# Shaping a minibinder against a Planctomycetia protein

The starting design is a helical minibinder of 91 residues. Its target is a carboxypeptidase regulatory-like domain-containing protein from Planctomycetia, possibly just one domain of it. Nothing here has been tested at the bench: all structures and effects on binding come from computation.

Target sequence: MHVPSTMNGLKIARLMALASAIGLAGCSGGGRSVATISGEVAVNGEPLQRGKIVYRPVENDAGNGGSADVALGRYQLEEVPLGDNVFTFSGSVETGKTIVGPGGNPEPERANVIPRKILEEGVVRAIDGDGTQDFFLEGPAR

Starting binder: MRKITKKDVEVLEKNFSLKELKMLKNIFEFYIKQGFVSPEQYAIYVEESSDEEYKKLMKEFLKILKENGIDLNISFEEALEAVEKLIKKKS

Predicted structure:
């Protein structure tokens, strides 16, 4: 028997209600295991004030990916599958300059701040339970 | 980063007109010049563009990728190459 993930099943919320007492929390104990992680994101020593962190399990069948905002250098991710995950990041700043946008109109210039190598490769990290995961990213953005 | 496949190019060809492909080319060139490598890394900033037509198109591009199961962690450089080929094909 397999989990019919999309569907159908699920109309779905109903099943949860019906299985309330016994099977409800069950996925954490007997099936796929996930963790809540939180921590800091900094780039070249500076907290990432605004951005995004995205996770994807390395093993295709280990679970689902997801994302969270990074705010004031901090994030929290829920339901991160245990095992190796690849983490990718978004972050940029307005430079204070105005440049010509793709349509020919003035636009504020934004500059990516995430190190180029991290944008291209991500960061692999093994997640083995709830806890703190700090990401101190280093390198040139270009 | 995930490599762009032939199926991905077919999705672009099916969903975007020649005019829209030319606009996407301009958008991708603009993002690459600013140091972005993939739609995933820029997506959260799309709403901050002041060019409404280009903002709307980029939002549609992201939506089309998602609806077709295409991971946003693809390369703008590869996407640009694909769009340039499609422009030639349709010109």
């Amino acid at each position: 028997m397999h989990v019919p993930s999309t569907m159908n099943g699920l109309k779905i919320a109903r099943l949860m209600a019906l299985a309330s007492a016994i099977g409800l929390a069950g996925c954490s104990g007997g099936g796929r295991s996930v963790a809540t992680i939180s921590g800091e994101v900094a780039v070249n020593g500076e907290p990432l004030q605004r951005g995004k962190i995205v996770y994807r399990p390395v093993e295709n069948d280990a679970g689902n990916g997801g994302s969270a905002d990074v705010a004031l250098g901090r994030y929290q991710l829920e339901e991160v599958p245990l095992g190796d995950n690849v983490f990718t990041f978004s972050g940029s700043v307005e430079t204070g300059k105005t440049i010509v946008g793709p349509g020919g109109n003035p636009e504020p210039e934004r500059a990516n701040v995430i190190p180029r190598k991290i944008l291209e490769e991500g960061v692999v990290r093994a997640i083995d339970g709830d806890g703190t995961q700090d990401f101190f990213l280093e390198g040139p953005a270009r | 980063m995930r490599k762009i496949t032939k199926k991905d190019v077919e999705v672009l060809e099916k969903n975007f007109s020649l005019k829209e492909l030319k606009m996407l080319k301009n958008i991708f060139e603009f993002y690459i010049k600013q140091g972005f490598v993939s739609p995933e890394q820029y997506a959260i900033y799309v709403e901050e563009s002041s060019d409404e037509e280009y903002k709307k198109l980029m939002k549609e591009f992201l939506k089309i990728l998602k609806e077709n199961g295409i991971d946003l962690n693809i390369s703008f450089e590869e996407a640009l190459e694909a769009v340039e080929k499609l422009i030639k094909k349709k010109s």

The binder's second helix lies against the target's Ile99, Gly101 and Pro102. Its third helix crosses the target's strands, with Glu40 and Glu48 pairing with target arginines and Tyr45 resting near the target's Ser92. The loop between these helices reaches the target's Asn112, Arg116 and Leu119.

Every replacement below is in the binder. Each variant is built on and compared with the incumbent, the best design up to that point.

## 1. Gly35Asn + Tyr45Gln

This pair brings a large predicted loss. In the incumbent, Gly35 only grazes the target's Asn112 and Leu119, while Tyr45 packs against the target's Arg50, Gly91, Ser92 and Arg110 and hydrogen-bonds to the Ser92 backbone. The variant cannot be placed reliably on the target, so its contacts are unknown, and either replacement could be responsible.

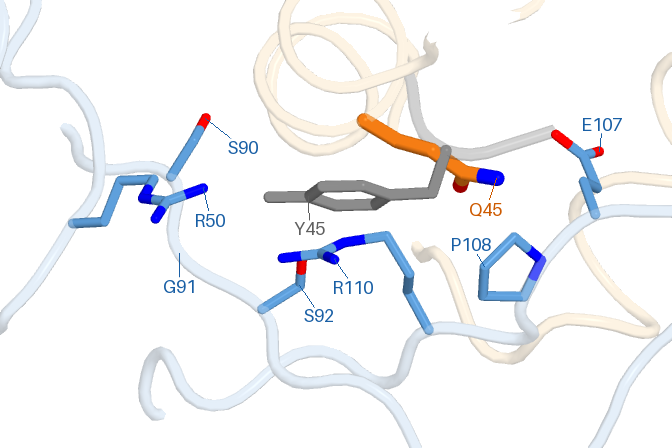
Tyr45Gln near the target's Arg50, Ser92 and Arg110, with the old side chain gray, the new one orange and target residues blue. The close-ups each come from a single predicted structure, whose polar contacts are dashed; some don't hold up in repeat predictions, and the text doesn't count them.

## 2. Lys33Arg + Ser50Val

Together these replacements are expected to enhance affinity, and the variant becomes the incumbent. Arg33 brushes the target's Val100 and Arg142, where lysine had no lasting contact. Val50 trades serine's hydrogen bond to the backbone of target Pro106 for packing against target Glu107.

Nearby, the binder's Ser49 and Asp51 lose hydrogen bonds, but Asp51 also moves away from the like charge of that glutamate. New packing and reduced repulsion may both help, though neither replacement can be credited alone.

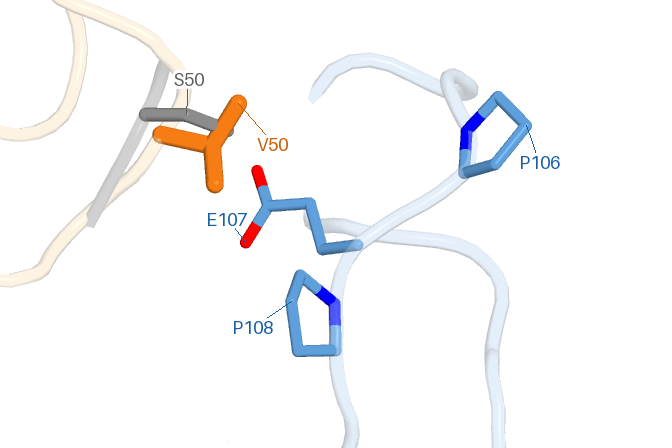
Ser50Val beside the target's Pro106, Glu107 and Pro108.

## 3. Phe30Met + Glu77Gln

The combination is predicted to be neutral, so the incumbent stays. Methionine covers the same target residues as phenylalanine, Ile99, Gly101 and Pro102, suggesting that a flexible hydrophobic chain can stand in for the ring. Glu77 makes only marginal contact with the target's Arg116 in this comparison, and Gln77 lets it go.

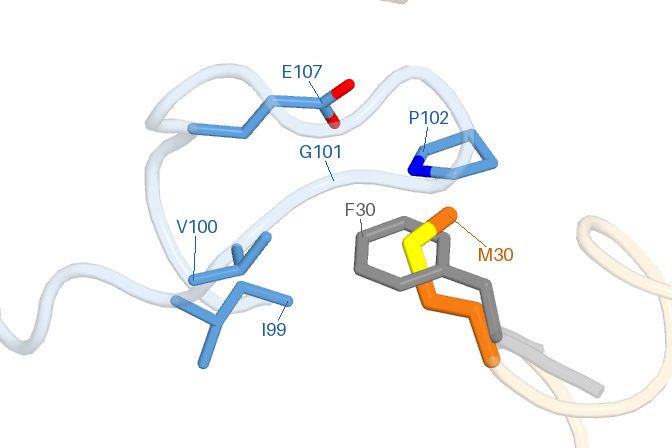
Phe30Met by the target's Ile99, Gly101 and Pro102.

## 4. Ile27Met + Tyr45Ser

This variant ranks far lower. Position 27 skims the target's Pro102 with either side chain. Ser45, however, gives up the tyrosine's packing and its hydrogen bonds to the target's Arg50 and Ser92, and merely brushes target Lys52. The binder's Gln34 and Glu40 lose hydrogen bonds too. The missing ring is the likelier cause, although the pair does not isolate it.

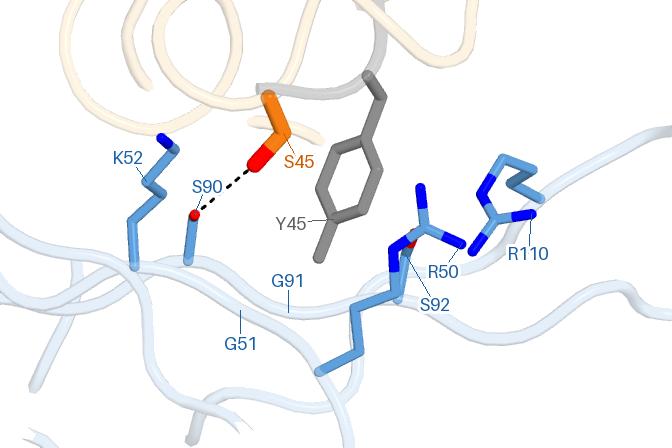
Tyr45Ser among the target's Arg50, Lys52, Ser92 and Arg110.

## 5. Val50Ile

Isoleucine leaves predicted affinity essentially unchanged and is not kept. It preserves valine's packing on the target's Glu107 and reaches target Pro108 as well. Covering more surface from this loop apparently earns little.

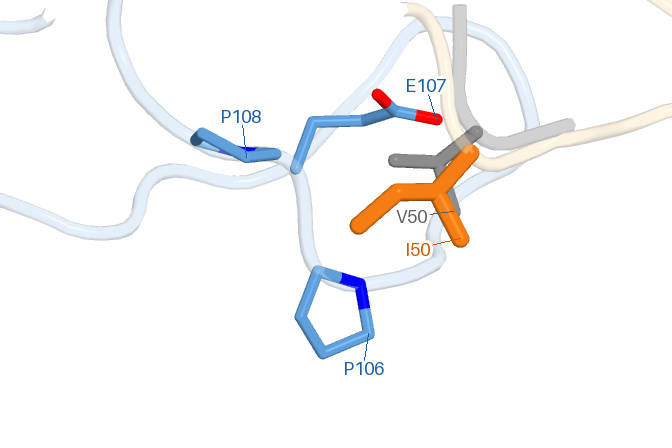
Val50Ile next to the target's Glu107 and Pro108.

## 6. Met1Leu + Phe30Leu

The double leucine variant ranks level with the incumbent, which remains in place. Leu1 packs on the target's Glu120 as methionine did. Leu30 holds on to target Pro102 but no longer reaches Ile99 or Gly101, so full coverage of that patch seems dispensable, at least in this pairing.

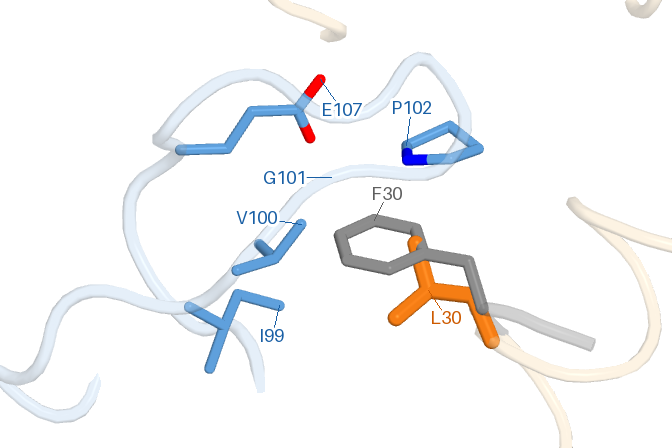
Phe30Leu near the target's Ile99, Gly101 and Pro102.

## 7. Val37Ala

Alanine gives a predicted gain and is carried forward, joining Arg33 and Val50 in the new incumbent. Valine packed on the target's Arg116 and Leu119, whereas alanine keeps only Leu119.

Backbone hydrogen bonds appear around it, from binder Gly35 to target Arg116, binder Gln41 to target Ser90, and binder Met1 to target Glu120. A plausible reading is that removing the branched side chain lets the loop settle closer.

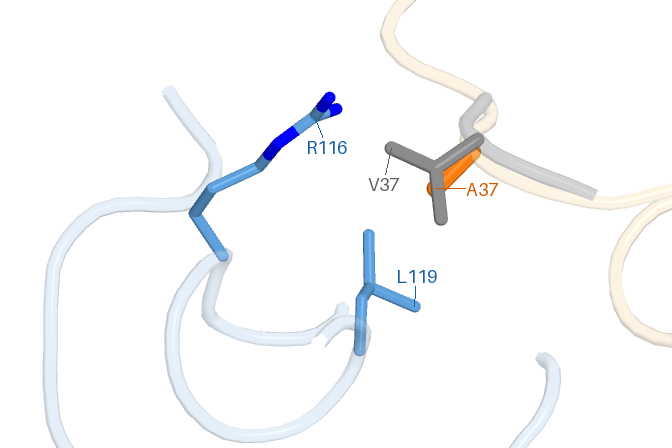
Val37Ala facing the target's Arg116 and Leu119.

## 8. Ile27Val

Shortening this helix 2 residue is predicted to make no real difference, and the incumbent stands. Valine packs on the target's Pro102 just as isoleucine does, so the extra carbon appears unnecessary.

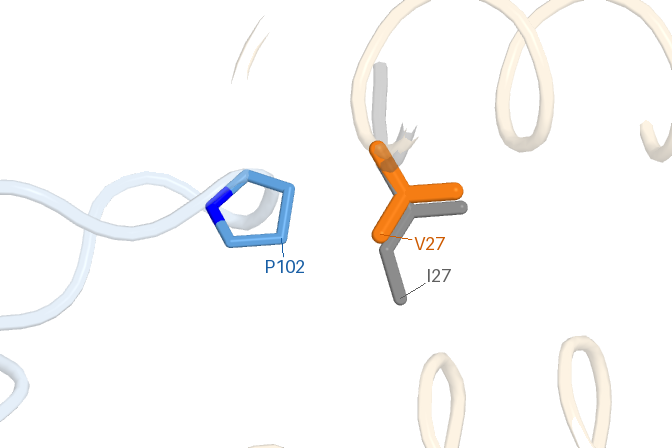
Ile27Val beside the target's Pro102.

## 9. Glu40Tyr

Tyrosine here is expected to reduce affinity sharply. Glu40 forms a salt bridge with the target's Arg56, hydrogen-bonds to target Thr88 and, through its backbone, to target Ser90. Tyr40 retains only the packing on target Val54. A bulky, uncharged ring is probably a poor substitute for a carboxylate facing an arginine and a hydroxyl.

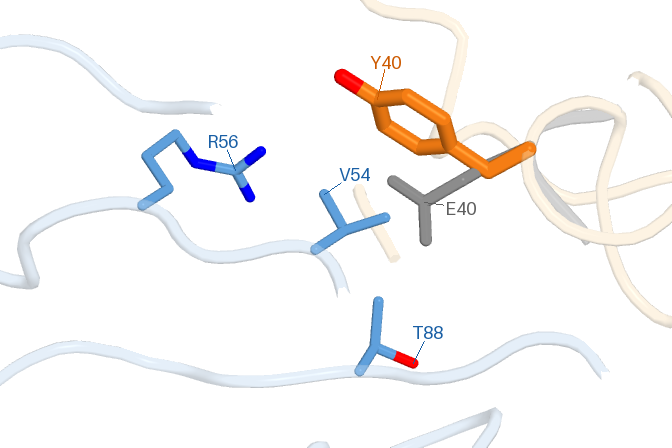
Glu40Tyr with the target's Val54, Arg56 and Thr88.

## 10. Val50His

The histidine variant ranks about the same and is set aside. Like isoleucine, it extends valine's contact with the target's Glu107 to include Pro108. A polar ring serves as well as a branched hydrocarbon, which suggests a permissive position.

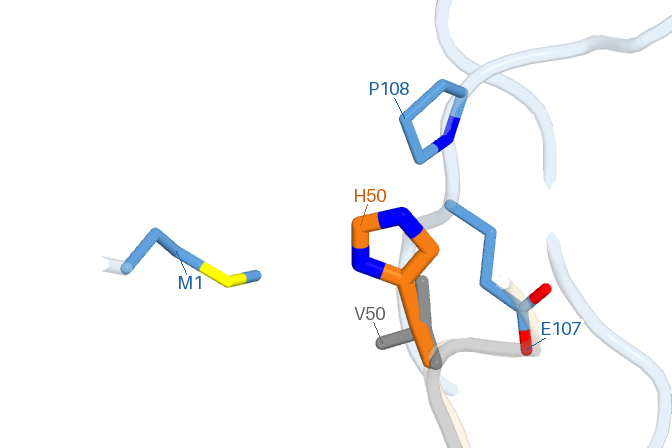
Val50His near the target's Glu107 and Pro108.

## 11. Met1Tyr

A large predicted loss follows this replacement at the N-terminus. Met1 packs on the target's Glu120 and shares a backbone hydrogen bond with it, while Tyr1 bonds to the backbone of target Leu119 instead.

Farther off, binder Gln34 loses its hold on the target's Arg110 and Asn112, and binder Glu40 its bond to target Thr88. Since leucine was tolerated in an earlier pair, the larger aromatic group may be nudging the whole binder out of position.

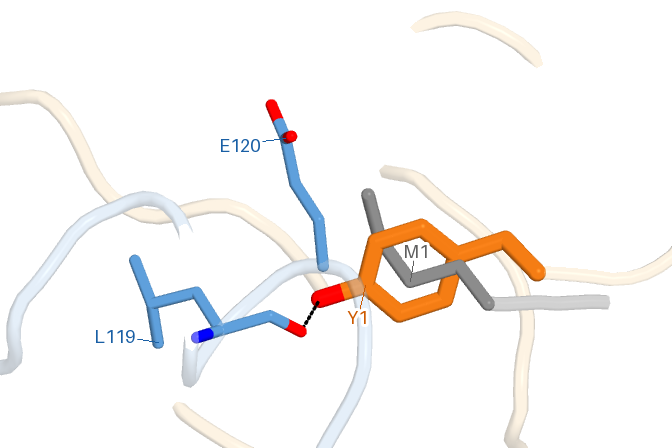
Met1Tyr beside the target's Leu119 and Glu120.

## 12. Arg33Tyr + Gly35Ala

These replacements are predicted to be neutral together, and neither is kept. Tyr33 adds packing on the target's Ile99, and Ala35 on its Arg142. The backbone hydrogen bonds survive, from position 33 to target Arg142 and from position 35 to target Asn112 and Arg116. The main chain may matter more here than the side chains.

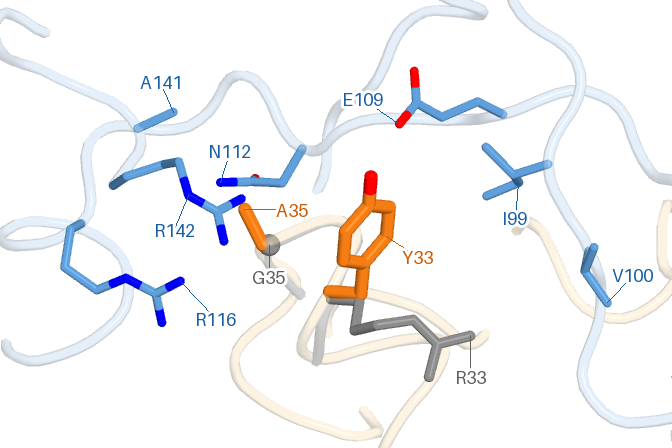
Arg33Tyr + Gly35Ala near the target's Ile99, Asn112, Arg116 and Arg142.

## 13. Tyr45Ser

On its own, this replacement is predicted to be strongly deleterious. Serine makes no stable target contact, losing the tyrosine's packing on the target's Arg50, Gly91, Ser92 and Arg110 and its hydrogen bonding to Ser92. It has a hydroxyl, but presumably lacks the reach and flat surface to use it here. This effect could by itself account for variant 4.

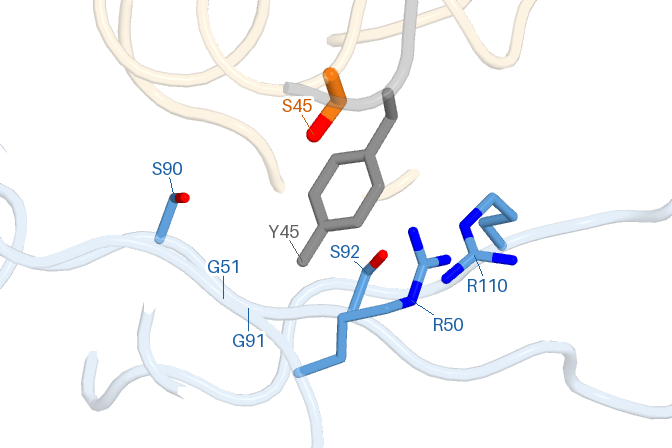
Tyr45Ser amid the target's Arg50, Gly91, Ser92 and Arg110.

## 14. Phe36His + Tyr54Ile

The pair ranks far below the incumbent. His36 stays on the target's Arg110 and Asn112 but exchanges phenylalanine's contact with Ser92 for one with Ala111. Ile54, in helix 4, still touches the target's Pro102 but loses tyrosine's hydrogen bond to that backbone and its packing on Gly103. Both changes could plausibly hurt, and their shares cannot be separated.

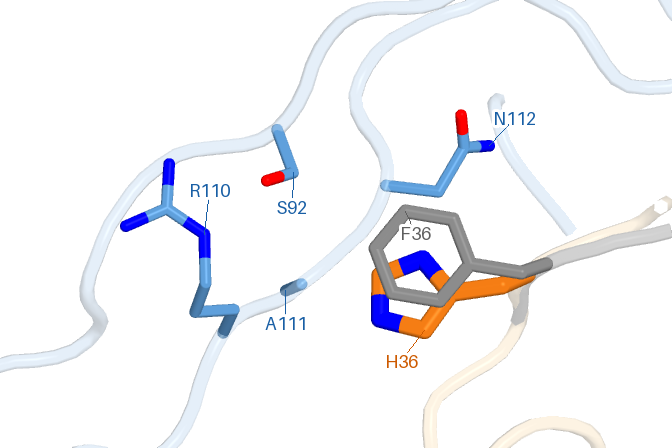
Phe36His by the target's Ser92, Arg110, Ala111 and Asn112, with the old binder laid onto the new pose.

## 15. Tyr54Asp

Aspartate is expected to reduce affinity. It swaps tyrosine's hydrogen bond to the backbone of target Pro102 for one to Gly103, and packs on neither residue. It also puts a negative charge near the target's Glu107. Lost packing and repulsion probably outweigh the new bond.

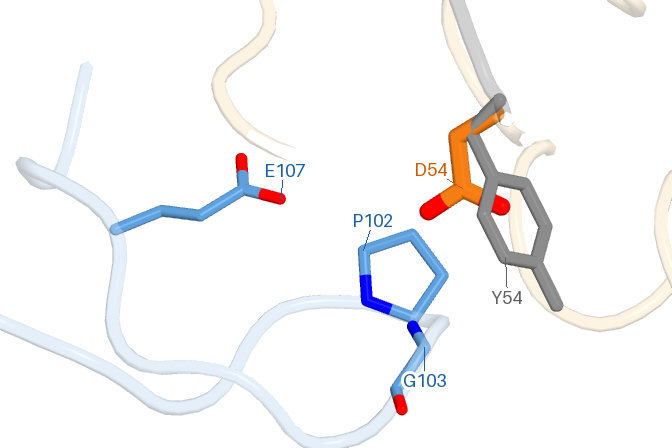
Tyr54Asp near the target's Pro102, Gly103 and Glu107.

## 16. Ala37Gly

Glycine brings neither a predicted gain nor a loss, so alanine stays. Packing on the target's Leu119 fades to light contact with it and Arg116. Taken with variant 7, this suggests that being small matters more at position 37 than packing does.

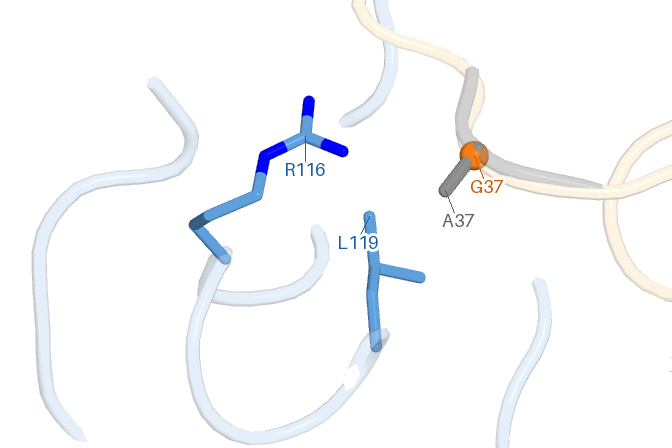
Ala37Gly opposite the target's Arg116 and Leu119.

## 17. Phe30Tyr

With the added hydroxyl, the design ranks alongside the incumbent without displacing it. The ring still covers the target's Ile99, Gly101 and Pro102, and gains a hydrogen bond to target Glu107. Small contact losses at the binder's Ile27, Gln34 and Tyr45 may offset that bond.

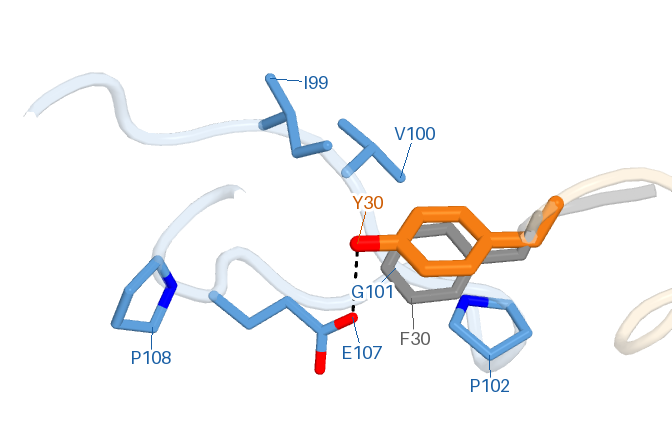
Phe30Tyr with the target's Ile99, Gly101, Pro102 and Glu107.

## 18. Gln41Leu

Leucine is predicted to be highly deleterious. Gln41 packs on the target's Ser90 and Leu119 and hydrogen-bonds to its Asn112. Leu41 keeps the backbone bond to Ser90 but packs on the target's Val54, Thr88 and Phe89 instead. Binder Gly35 also loses its bond to target Asn112, and binder Met1 leaves target Glu120. The new packing apparently cannot make up for the amide and the network around it.

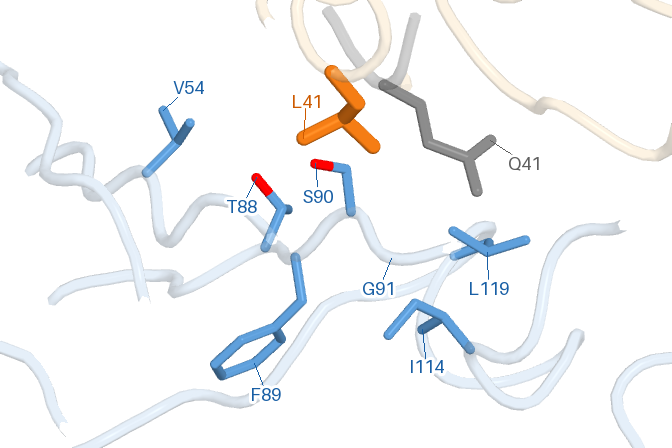
Gln41Leu near the target's Val54, Thr88, Phe89, Ser90 and Leu119.

## The resulting design

The best design is variant 7, carrying Lys33Arg + Val37Ala + Ser50Val. It ranks far higher than the start, and its interface is predicted with confidence.

Final binder: MRKITKKDVEVLEKNFSLKELKMLKNIFEFYIRQGFASPEQYAIYVEESVDEEYKKLMKEFLKILKENGIDLNISFEEALEAVEKLIKKKS

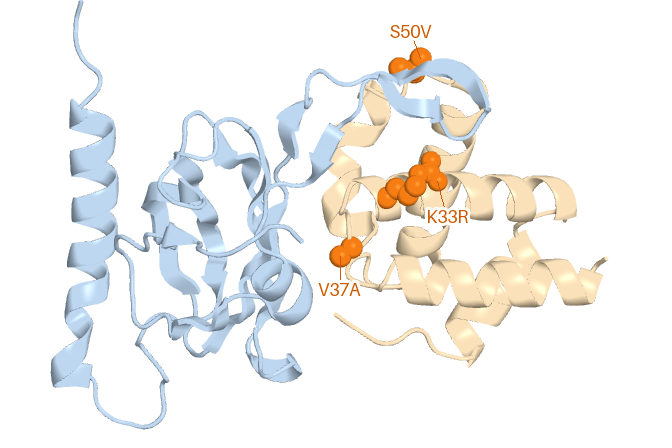
The whole final complex, with the target pale blue, the binder pale orange and the side chains that differ from the start as orange spheres.

## What this target wants

The predictions favor an interface carried by helix 3. Binder position 40 calls for an acid facing the target's Arg56 and Thr88, position 41 for an amide that reaches target Asn112, and position 45 for a tyrosine lying against the target's Arg50, Ser92 and Arg110. They also favor keeping Tyr54 against the target's Pro102 and, less certainly, Phe36, which was only changed in a pair.

Binder position 37 does best with alanine or glycine, probably because these let the neighboring backbone approach the target. Position 1 suits methionine or leucine. There is more freedom at positions 27 and 30, which accept several largely hydrophobic side chains, and at position 50, where valine, isoleucine and histidine rank alike.

The modelled results argue against shrinking the binder's Tyr45, replacing Glu40 or Gln41 with largely nonpolar groups, and putting tyrosine at position 1 or an acid at position 54. Extra contacts at the tolerant positions bring no clear predicted gain, so preserving the central network comes first.